Substitutions at the interface between a nanobody and ribonuclease VapC

The target is the ribonuclease VapC from Rhizobiaceae. The site considered here is largely helical and combines hydrophobic side chains, several acidic residues and short stretches of loop.

Target sequence: MFLETSALVEYFIGGPDYERVARALDRRETPFCTSPTVLFEAATVLASKRSIPVQDAAALVHDLLAELNVEVLSATRDTASIAIDAFARYGKGRHPAKLNFGDCFSYAGARQSGLPLLYVGGDFARTDLA

Starting nanobody (VHH) sequence: EVQLVESGGGLVQAGESLRLSCAASGSLFGIFYMGWYRQPPGKQREGVAAILLRDRLRYAESVKGRFAISKANAKNTVYLQMNSLRPEDTAVYYCKVVDLGGEYWGQGTQVTVSS

Here is the predicted structure of the unmutated complex.
Amino acid sequence: MFLETSALVEYFIGGPDYERVARALDRRETPFCTSPTVLFEAATVLASKRSIPVQDAAALVHDLLAELNVEVLSATRDTASIAIDAFARYGKGRHPAKLNFGDCFSYAGARQSGLPLLYVGGDFARTDLA
Amino acid sequence: EVQLVESGGGLVQAGESLRLSCAASGSLFGIFYMGWYRQPPGKQREGVAAILLRDRLRYAESVKGRFAISKANAKNTVYLQMNSLRPEDTAVYYCKVVDLGGEYWGQGTQVTVSS
């Protein structure tokens, strides 16, 4: 599964989808991947929502990814091209999915990996990765 | 509700040591951050030390090698051993705990280091 920012944040902070996300992450034989933009965004959101230093939040995210053996995919020129196409099709101001910068790179990473997207909320539900 | 109570502050001379403790009461679930912050006179609150998941320790550069954070899991208590104290360590020290449900702060304990 490709781990989206919204799923990682849900796992730390809780919410209506916490147990669904926790069950998905507990399947240890499942291959997990993510992108550098997800790591950055999860750390900054966690730091903001819990008022902890961003370097400490980054350490928490990094340690979770290490514990789950998550592969962090490289962002390449092809990654950027896929993200631009996702923005043209599903981007904020263009489509009800309202994908932003981070969403478009998560979309690109999921497409490049060929893995299903693990997410929370409605934005990706309105895309072909739902 | 969750309450955090700090103790161990006081007035000391430069070069001396103090040990702060912070005891948590109430129900905490999925603790992933236990730490100490300080607010020097006239300055913003700043992070001092933290224990993260898997007992990863974090320290501010200004206190590395002088301060040590530890915990007693059975008592829901976090400690800050402060050695080789300097006048610039003078501050109100706060403990903080973060769990699945939220963030919690103590009321603070004064540490004053005279030259």

Residues are numbered sequentially along each chain, not by an antibody scheme. All structures and effects described here come from computational prediction, not measurement. Each design introduces substitutions into the incumbent, the best binder so far, and is compared with it.

The first design combines p.Phe32Val and p.Leu53Ile. Phe32, in CDR1, rests against target Phe12, Leu46 and Leu60, and the binder's Leu53, in CDR2, also meets Leu60. According to the prediction, the pair makes the binder much worse at holding the target. No reliable pose emerges. Valine may be too short to cover this hydrophobic patch, although the altered branching of isoleucine could also contribute.

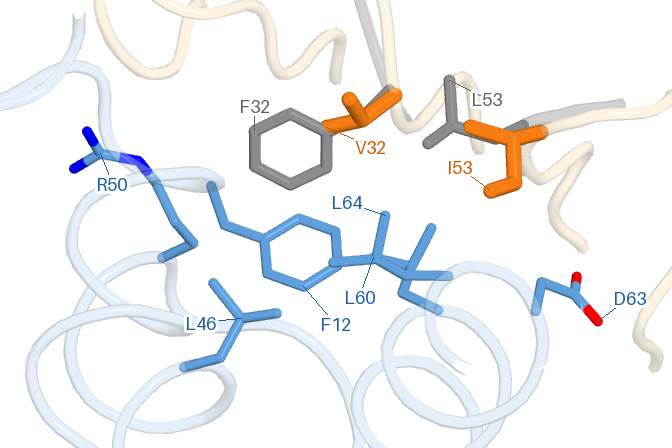
The p.Phe32Val and p.Leu53Ile sites near target Phe12, Leu46 and Leu60, with old side chains in gray, new ones in orange and target residues in blue. Dashes in these pictures mark polar contacts in a single prediction; the description keeps to bonds found in a majority of the models.

The next design alters CDR2 with p.Leu52Ala and p.Arg56Ser. Leu52 lies against target Asp56 and Leu60, while Arg56 touches target Ala59 and forms a salt bridge with Asp63. Predicted affinity is far lower than the incumbent's. The binder cannot be placed with confidence, plausibly because the shorter side chains give up both nonpolar contact and a charge pair.

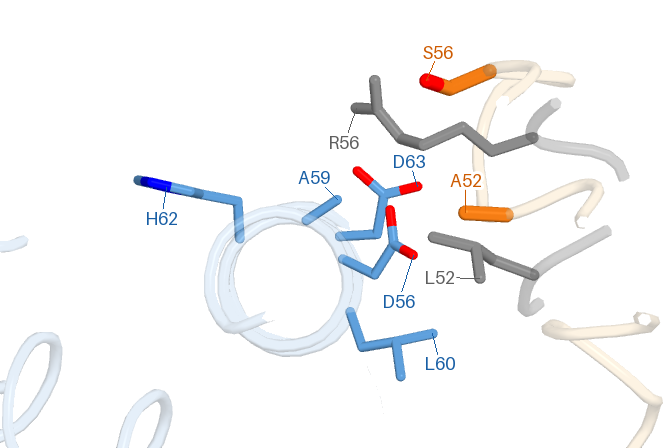
The p.Leu52Ala and p.Arg56Ser sites beside target Asp56, Leu60 and Asp63.

In p.Tyr33Arg with p.Arg56Gly, the residues replaced are a CDR1 tyrosine contacting target Ile52 and Asp56 and the arginine paired with target Asp63. The result is expected to be a much looser binder. Its pose is uncertain, but a new positive charge near the acidic helix apparently cannot make up for the ring and arginine removed.

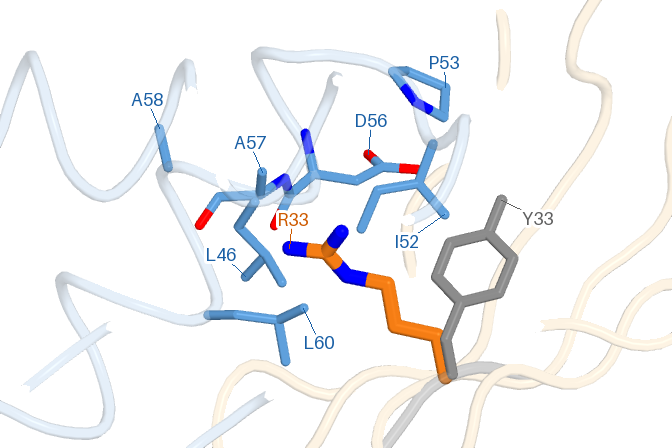
The p.Tyr33Arg substitution, overlaid on the earlier pose, near target Ile52, Pro53 and Asp56.

Another design introduces p.Leu52Phe, enlarging the residue that meets target Asp56 and Leu60, and p.Arg56Leu, making the partner of target Asp63 nonpolar. This variant is modelled as binding far less tightly. No dependable contacts can be assigned, but leucine cannot form a salt bridge, and the ring may fit poorly.

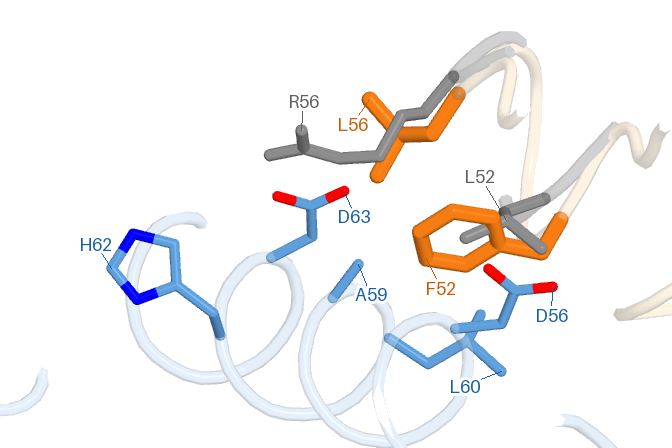
The p.Leu52Phe and p.Arg56Leu substitutions on the earlier pose, with target Asp56, Leu60 and Asp63.

The substitution p.Arg58Glu reverses the charge of a CDR2 residue that touches target Gln55 and pairs with Asp56. It comes with p.Asp99Glu, at a CDR3 position that only grazes target Arg50. The computed effect on binding is strongly destabilizing. The geometry is unresolved, though repulsion between the binder's Glu58 and target Asp56 is a reasonable explanation.

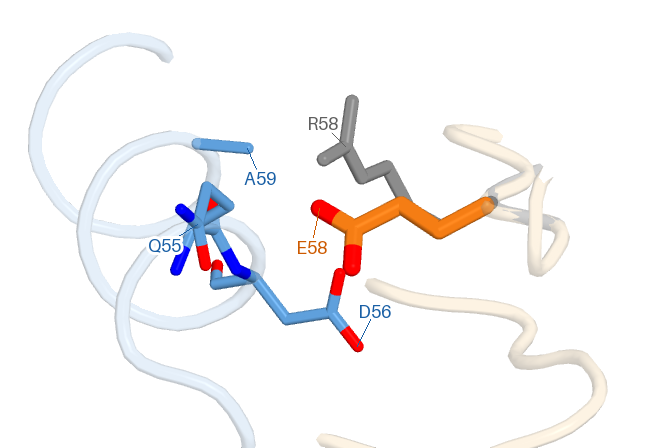
The p.Arg58Glu substitution on the earlier pose, beside target Gln55, Asp56 and Ala59.

Next, p.Phe32Leu replaces the ring lying on target Phe12, Leu46 and Leu60, and p.Gly102Trp adds bulk where CDR3 brushes target Arg50. The prediction is that the binder holds the target much less well. It finds no convincing placement. Leucine may not reproduce the ring's broad surface, or the loop may need the flexibility of glycine.

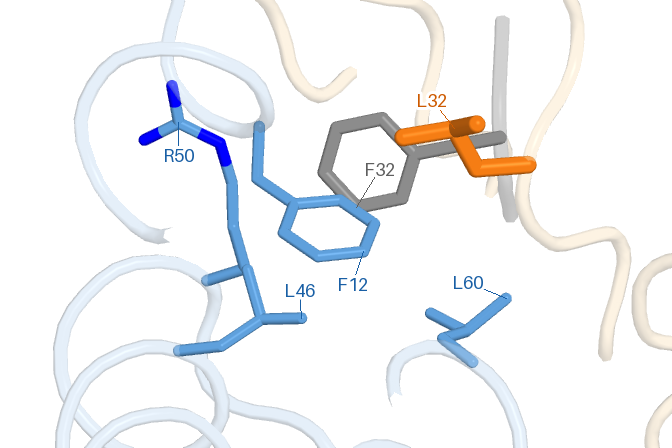
The p.Phe32Leu site among target Phe12, Leu46, Arg50 and Leu60.

Two CDR1 substitutions follow, p.Gly30Arg and p.Tyr33Trp. Gly30 has no consistent partner, whereas Tyr33 contacts target Ile52 and Asp56. Predicted affinity is higher, and this design becomes the incumbent. Arg30 lies against target Tyr11 and hydrogen-bonds to both it and Tyr18. Trp33 keeps the tyrosine's contacts, reaches target Pro53 and hydrogen-bonds to Asp56, while the binder's Leu100 gains contact with target Ile13. An indole offers a wide face and a hydrogen-bond donor, which probably suits this mixed surface, but either substitution could account for the gain.

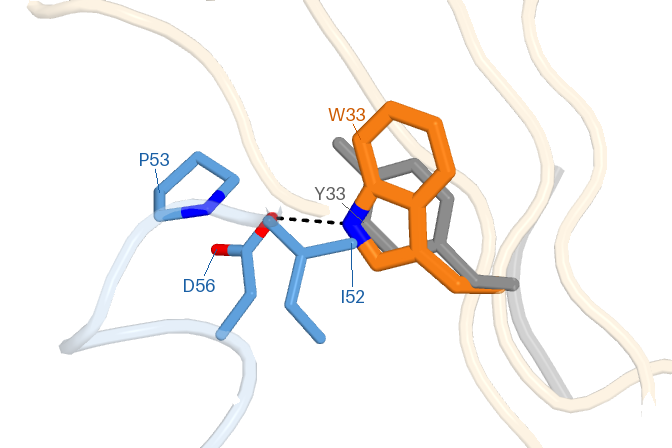
The p.Tyr33Trp site with target Ile52, Pro53 and Asp56.

On this background, p.Phe32Gly removes the side chain facing the target's hydrophobic patch, and p.Val98Pro replaces a CDR3 valine resting on target Arg50. The variant is computed to be a far looser binder. Without a trustworthy pose, an uncovered patch and a proline-distorted loop both remain possible causes.

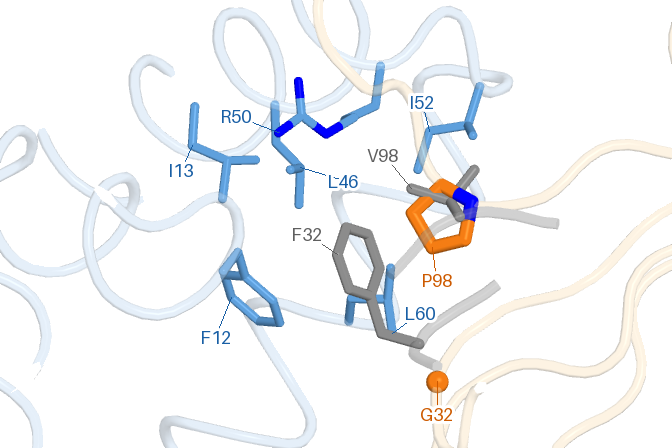
The p.Phe32Gly and p.Val98Pro substitutions on the earlier pose, near target Phe12, Leu46 and Arg50.

The pair p.Val98Gly and p.Asp99Ala trims CDR3, where Val98 meets target Arg50 and Asp99 lightly touches target Phe12 and Arg50. This design is expected to bind much less tightly. Its position on the target is unclear; losing both side chains may leave the loop too mobile.

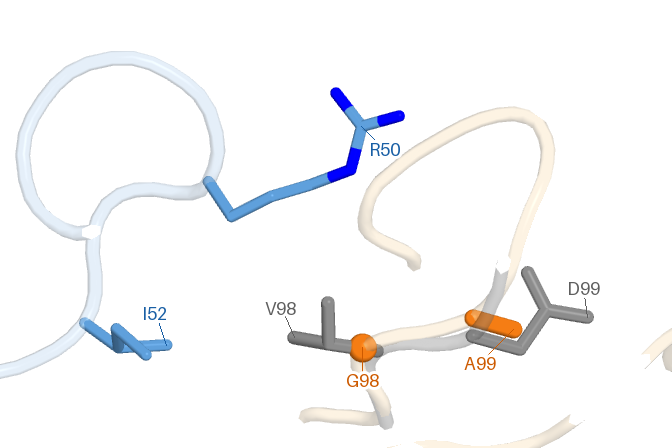
The p.Val98Gly and p.Asp99Ala substitutions on the earlier pose, with target Arg50 and Ile52.

In the following design, p.Arg54His changes a CDR2 residue salt-bridged to target Glu67, and p.Val98Met lengthens the side chain against target Arg50. Binding is predicted to be severely destabilized, and no credible complex results. Histidine, shorter and mostly neutral, is probably a poor partner for glutamate, and methionine may crowd its surroundings.

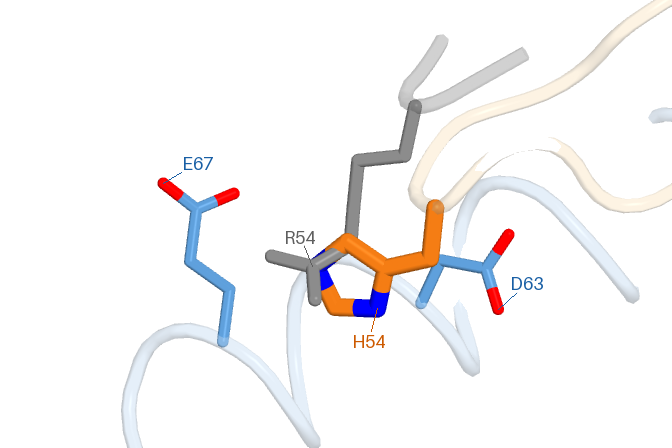
The p.Arg54His site beside target Asp63 and Glu67.

The substitution p.Leu52Tyr, at the contact with target Asp56 and Leu60, is coupled with p.Lys96Arg. Lys96, in CDR3, hydrogen-bonds to the backbone of target Arg50 and Ser51. According to the prediction, the binder becomes far worse at holding the target. The arrangement is indeterminate, but tyrosine may be too bulky, and arginine may not match the geometry of lysine's bonds despite sharing its charge.

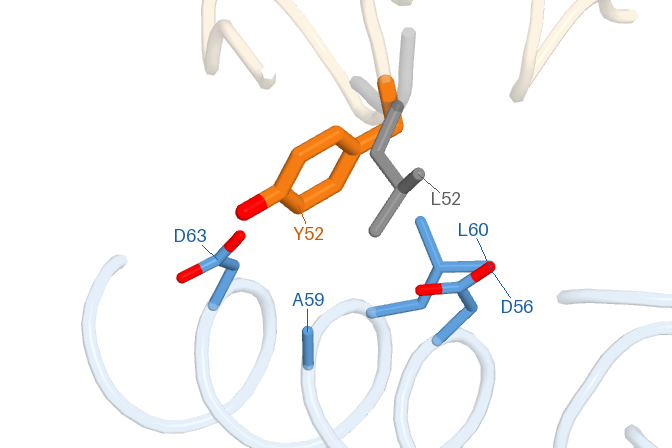
The p.Leu52Tyr site near target Asp56, Ala59, Leu60 and Asp63.

With p.Leu52Ser and p.Arg54Ser, small polar residues replace the leucine on target Asp56 and Leu60 and the arginine paired with target Glu67. Computed affinity is much lower, with no well-defined pose. Serine presumably supplies neither the hydrophobic surface nor the reach and charge that this helix favors.

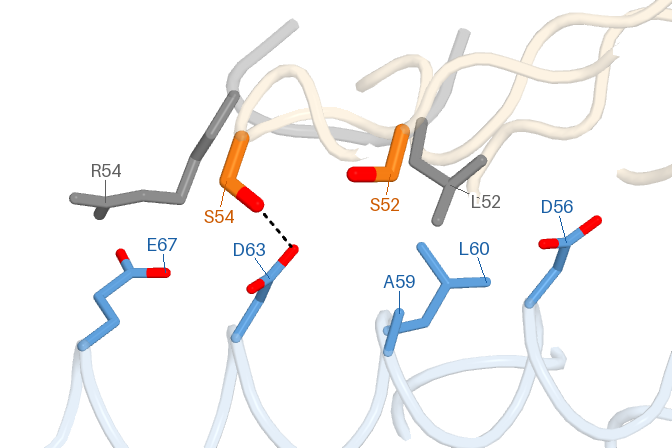
The p.Leu52Ser and p.Arg54Ser sites with target Asp56, Leu60 and Glu67.

The next design joins p.Phe29Glu, at a CDR1 position without lasting target contact, to p.Leu100Phe, where CDR3 meets target Ile13, Gly14 and Tyr18. It is predicted to be a tighter binder, and both substitutions are carried forward. Phe100 retains those neighbors, and its backbone hydrogen-bonds to target Arg50. The binder's Glu103 gains a hydrogen bond to target Ser51, while its Arg30 loses the one to target Tyr11. The ring may seat CDR3 more favorably. Glu29 still has no regular partner, though an indirect contribution cannot be excluded.

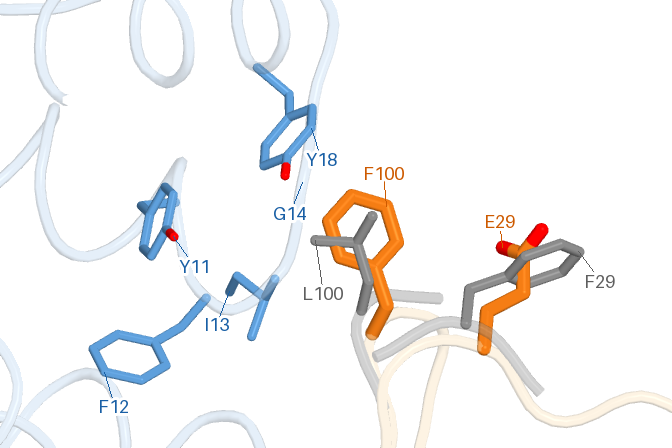
The p.Leu100Phe and p.Phe29Glu sites, shown with target Ile13, Gly14 and Tyr18.

Within CDR3, p.Val98Ala shortens the residue resting on target Arg50, and p.Gly101Arg replaces a glycine that only skims it. The variant is modelled as binding more tightly and becomes the incumbent. Ala98 keeps its contact, and Arg101 remains marginal. However, the backbones of binder Asp99 and Gly102 now hydrogen-bond to target Arg50, and framework Tyr37 regains contact with target Pro53. The benefit therefore seems to come from the loop settling around Arg50, although the two substitutions cannot be separated.

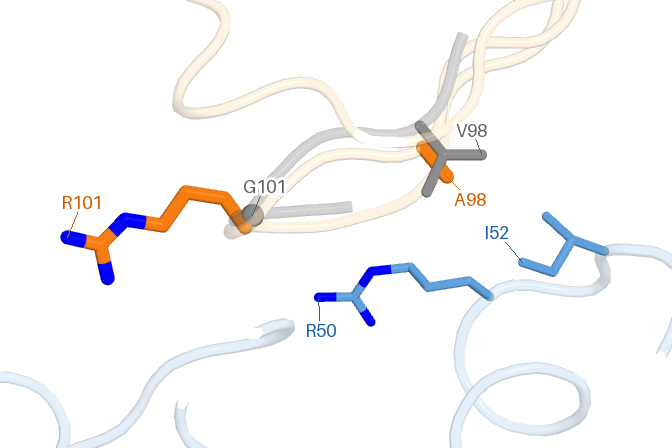
The p.Val98Ala and p.Gly101Arg sites near target Arg50 and Ile52.

In CDR2, p.Ala50Pro alters a residue scarcely touching target Asp56, while p.Arg54Lys replaces the arginine that lies along target Glu67 and pairs with its charge. The predicted effect on binding is destabilizing. Pro50 stays peripheral, and Lys54 keeps the salt bridge but not the packing. The binder's Tyr37 loses its hold on the target's Ser51 backbone and Pro53, and its Arg58 no longer packs against target Asp56. These scattered losses suggest a shift in how the binder sits.

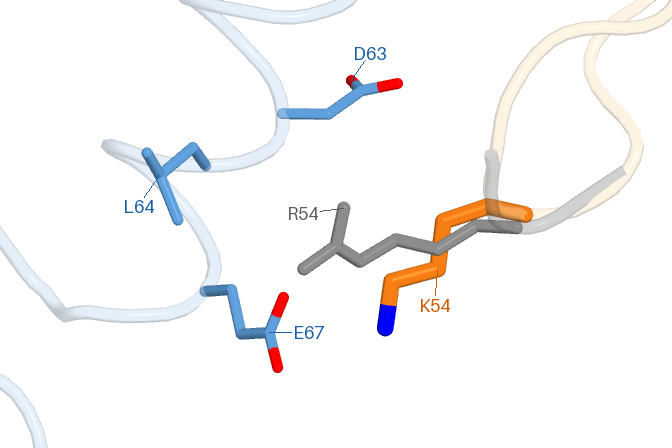
The p.Arg54Lys site beside target Asp63, Leu64 and Glu67.

The pair p.Trp33Val and p.Arg58Tyr changes two partners of target Asp56. Trp33 hydrogen-bonds to it and covers target Ile52 and Pro53, while Arg58 salt-bridges to it and touches target Gln55. The binder is predicted to hold the target far less well. No pose is reliable, perhaps because valine lacks the indole's surface and donor, and tyrosine lacks a positive charge.

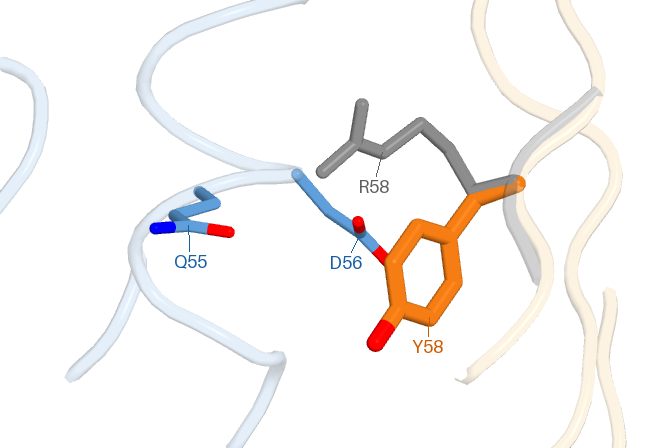
The p.Arg58Tyr substitution on the earlier pose, with target Gln55 and Asp56.

In p.Trp33Leu with p.Glu103Asp, leucine replaces the indole on target Ile52, Pro53 and Asp56, and a shorter acid replaces the CDR3 glutamate contacting target Arg50 and Ser51. Expected affinity is far lower, and the contacts cannot be established. Leucine's side chain cannot hydrogen-bond, and aspartate may fall short of target Ser51.

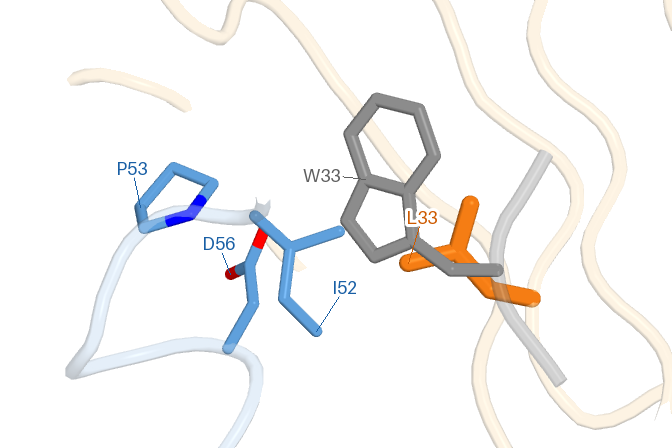
The p.Trp33Leu site with target Ile52, Pro53 and Asp56.

The best design overall carries p.Phe29Glu, p.Gly30Arg, p.Tyr33Trp, p.Val98Ala, p.Leu100Phe and p.Gly101Arg. It is predicted to bind far better than the starting nanobody, and its interface is modelled with confidence.

Final sequence: EVQLVESGGGLVQAGESLRLSCAASGSLERIFWMGWYRQPPGKQREGVAAILLRDRLRYAESVKGRFAISKANAKNTVYLQMNSLRPEDTAVYYCKVADFRGEYWGQGTQVTVSS

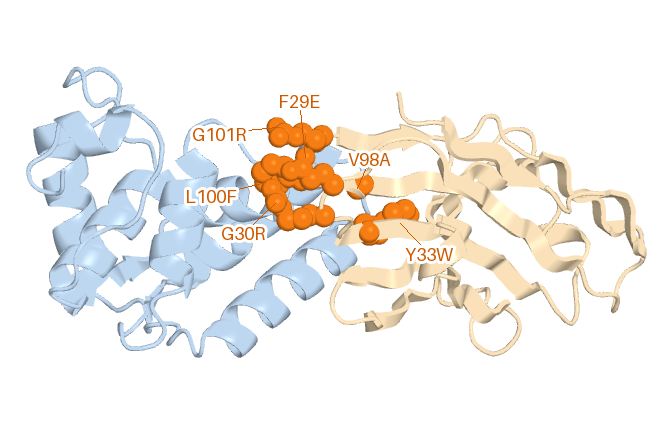
The final complex, with the target in pale blue, the binder in pale orange and side chains that differ from the start as orange spheres.

Because the substitutions come in pairs, preferences at single positions remain inferences. The predictions favor an aromatic and aliphatic center, with binder Phe32 on target Phe12, Leu46 and Leu60, leucines at 52 and 53 on target Leu60, and Trp33 across target Ile52, Pro53 and Asp56. Nearby, they favor binder Phe100 and Arg30 against target Tyr18. Along the acidic helix, binder arginines at 54, 56 and 58 complement target Glu67, Asp63 and Asp56, respectively. Target Arg50 and Ser51 are best served by hydrogen bonds from the binder's Tyr37, Lys96, Glu103 and CDR3 backbone, with a small alanine at 98.

The predictions disfavor designs that remove the rings at binder positions 32 or 33, shrink or enlarge Leu52, neutralize or reverse the CDR2 charges, or place glycine, proline or methionine at 98. Even exchanges that preserve charge at 54, 96 and 103 occur only in designs predicted to bind more weakly, so side-chain length and shape deserve as much care as charge.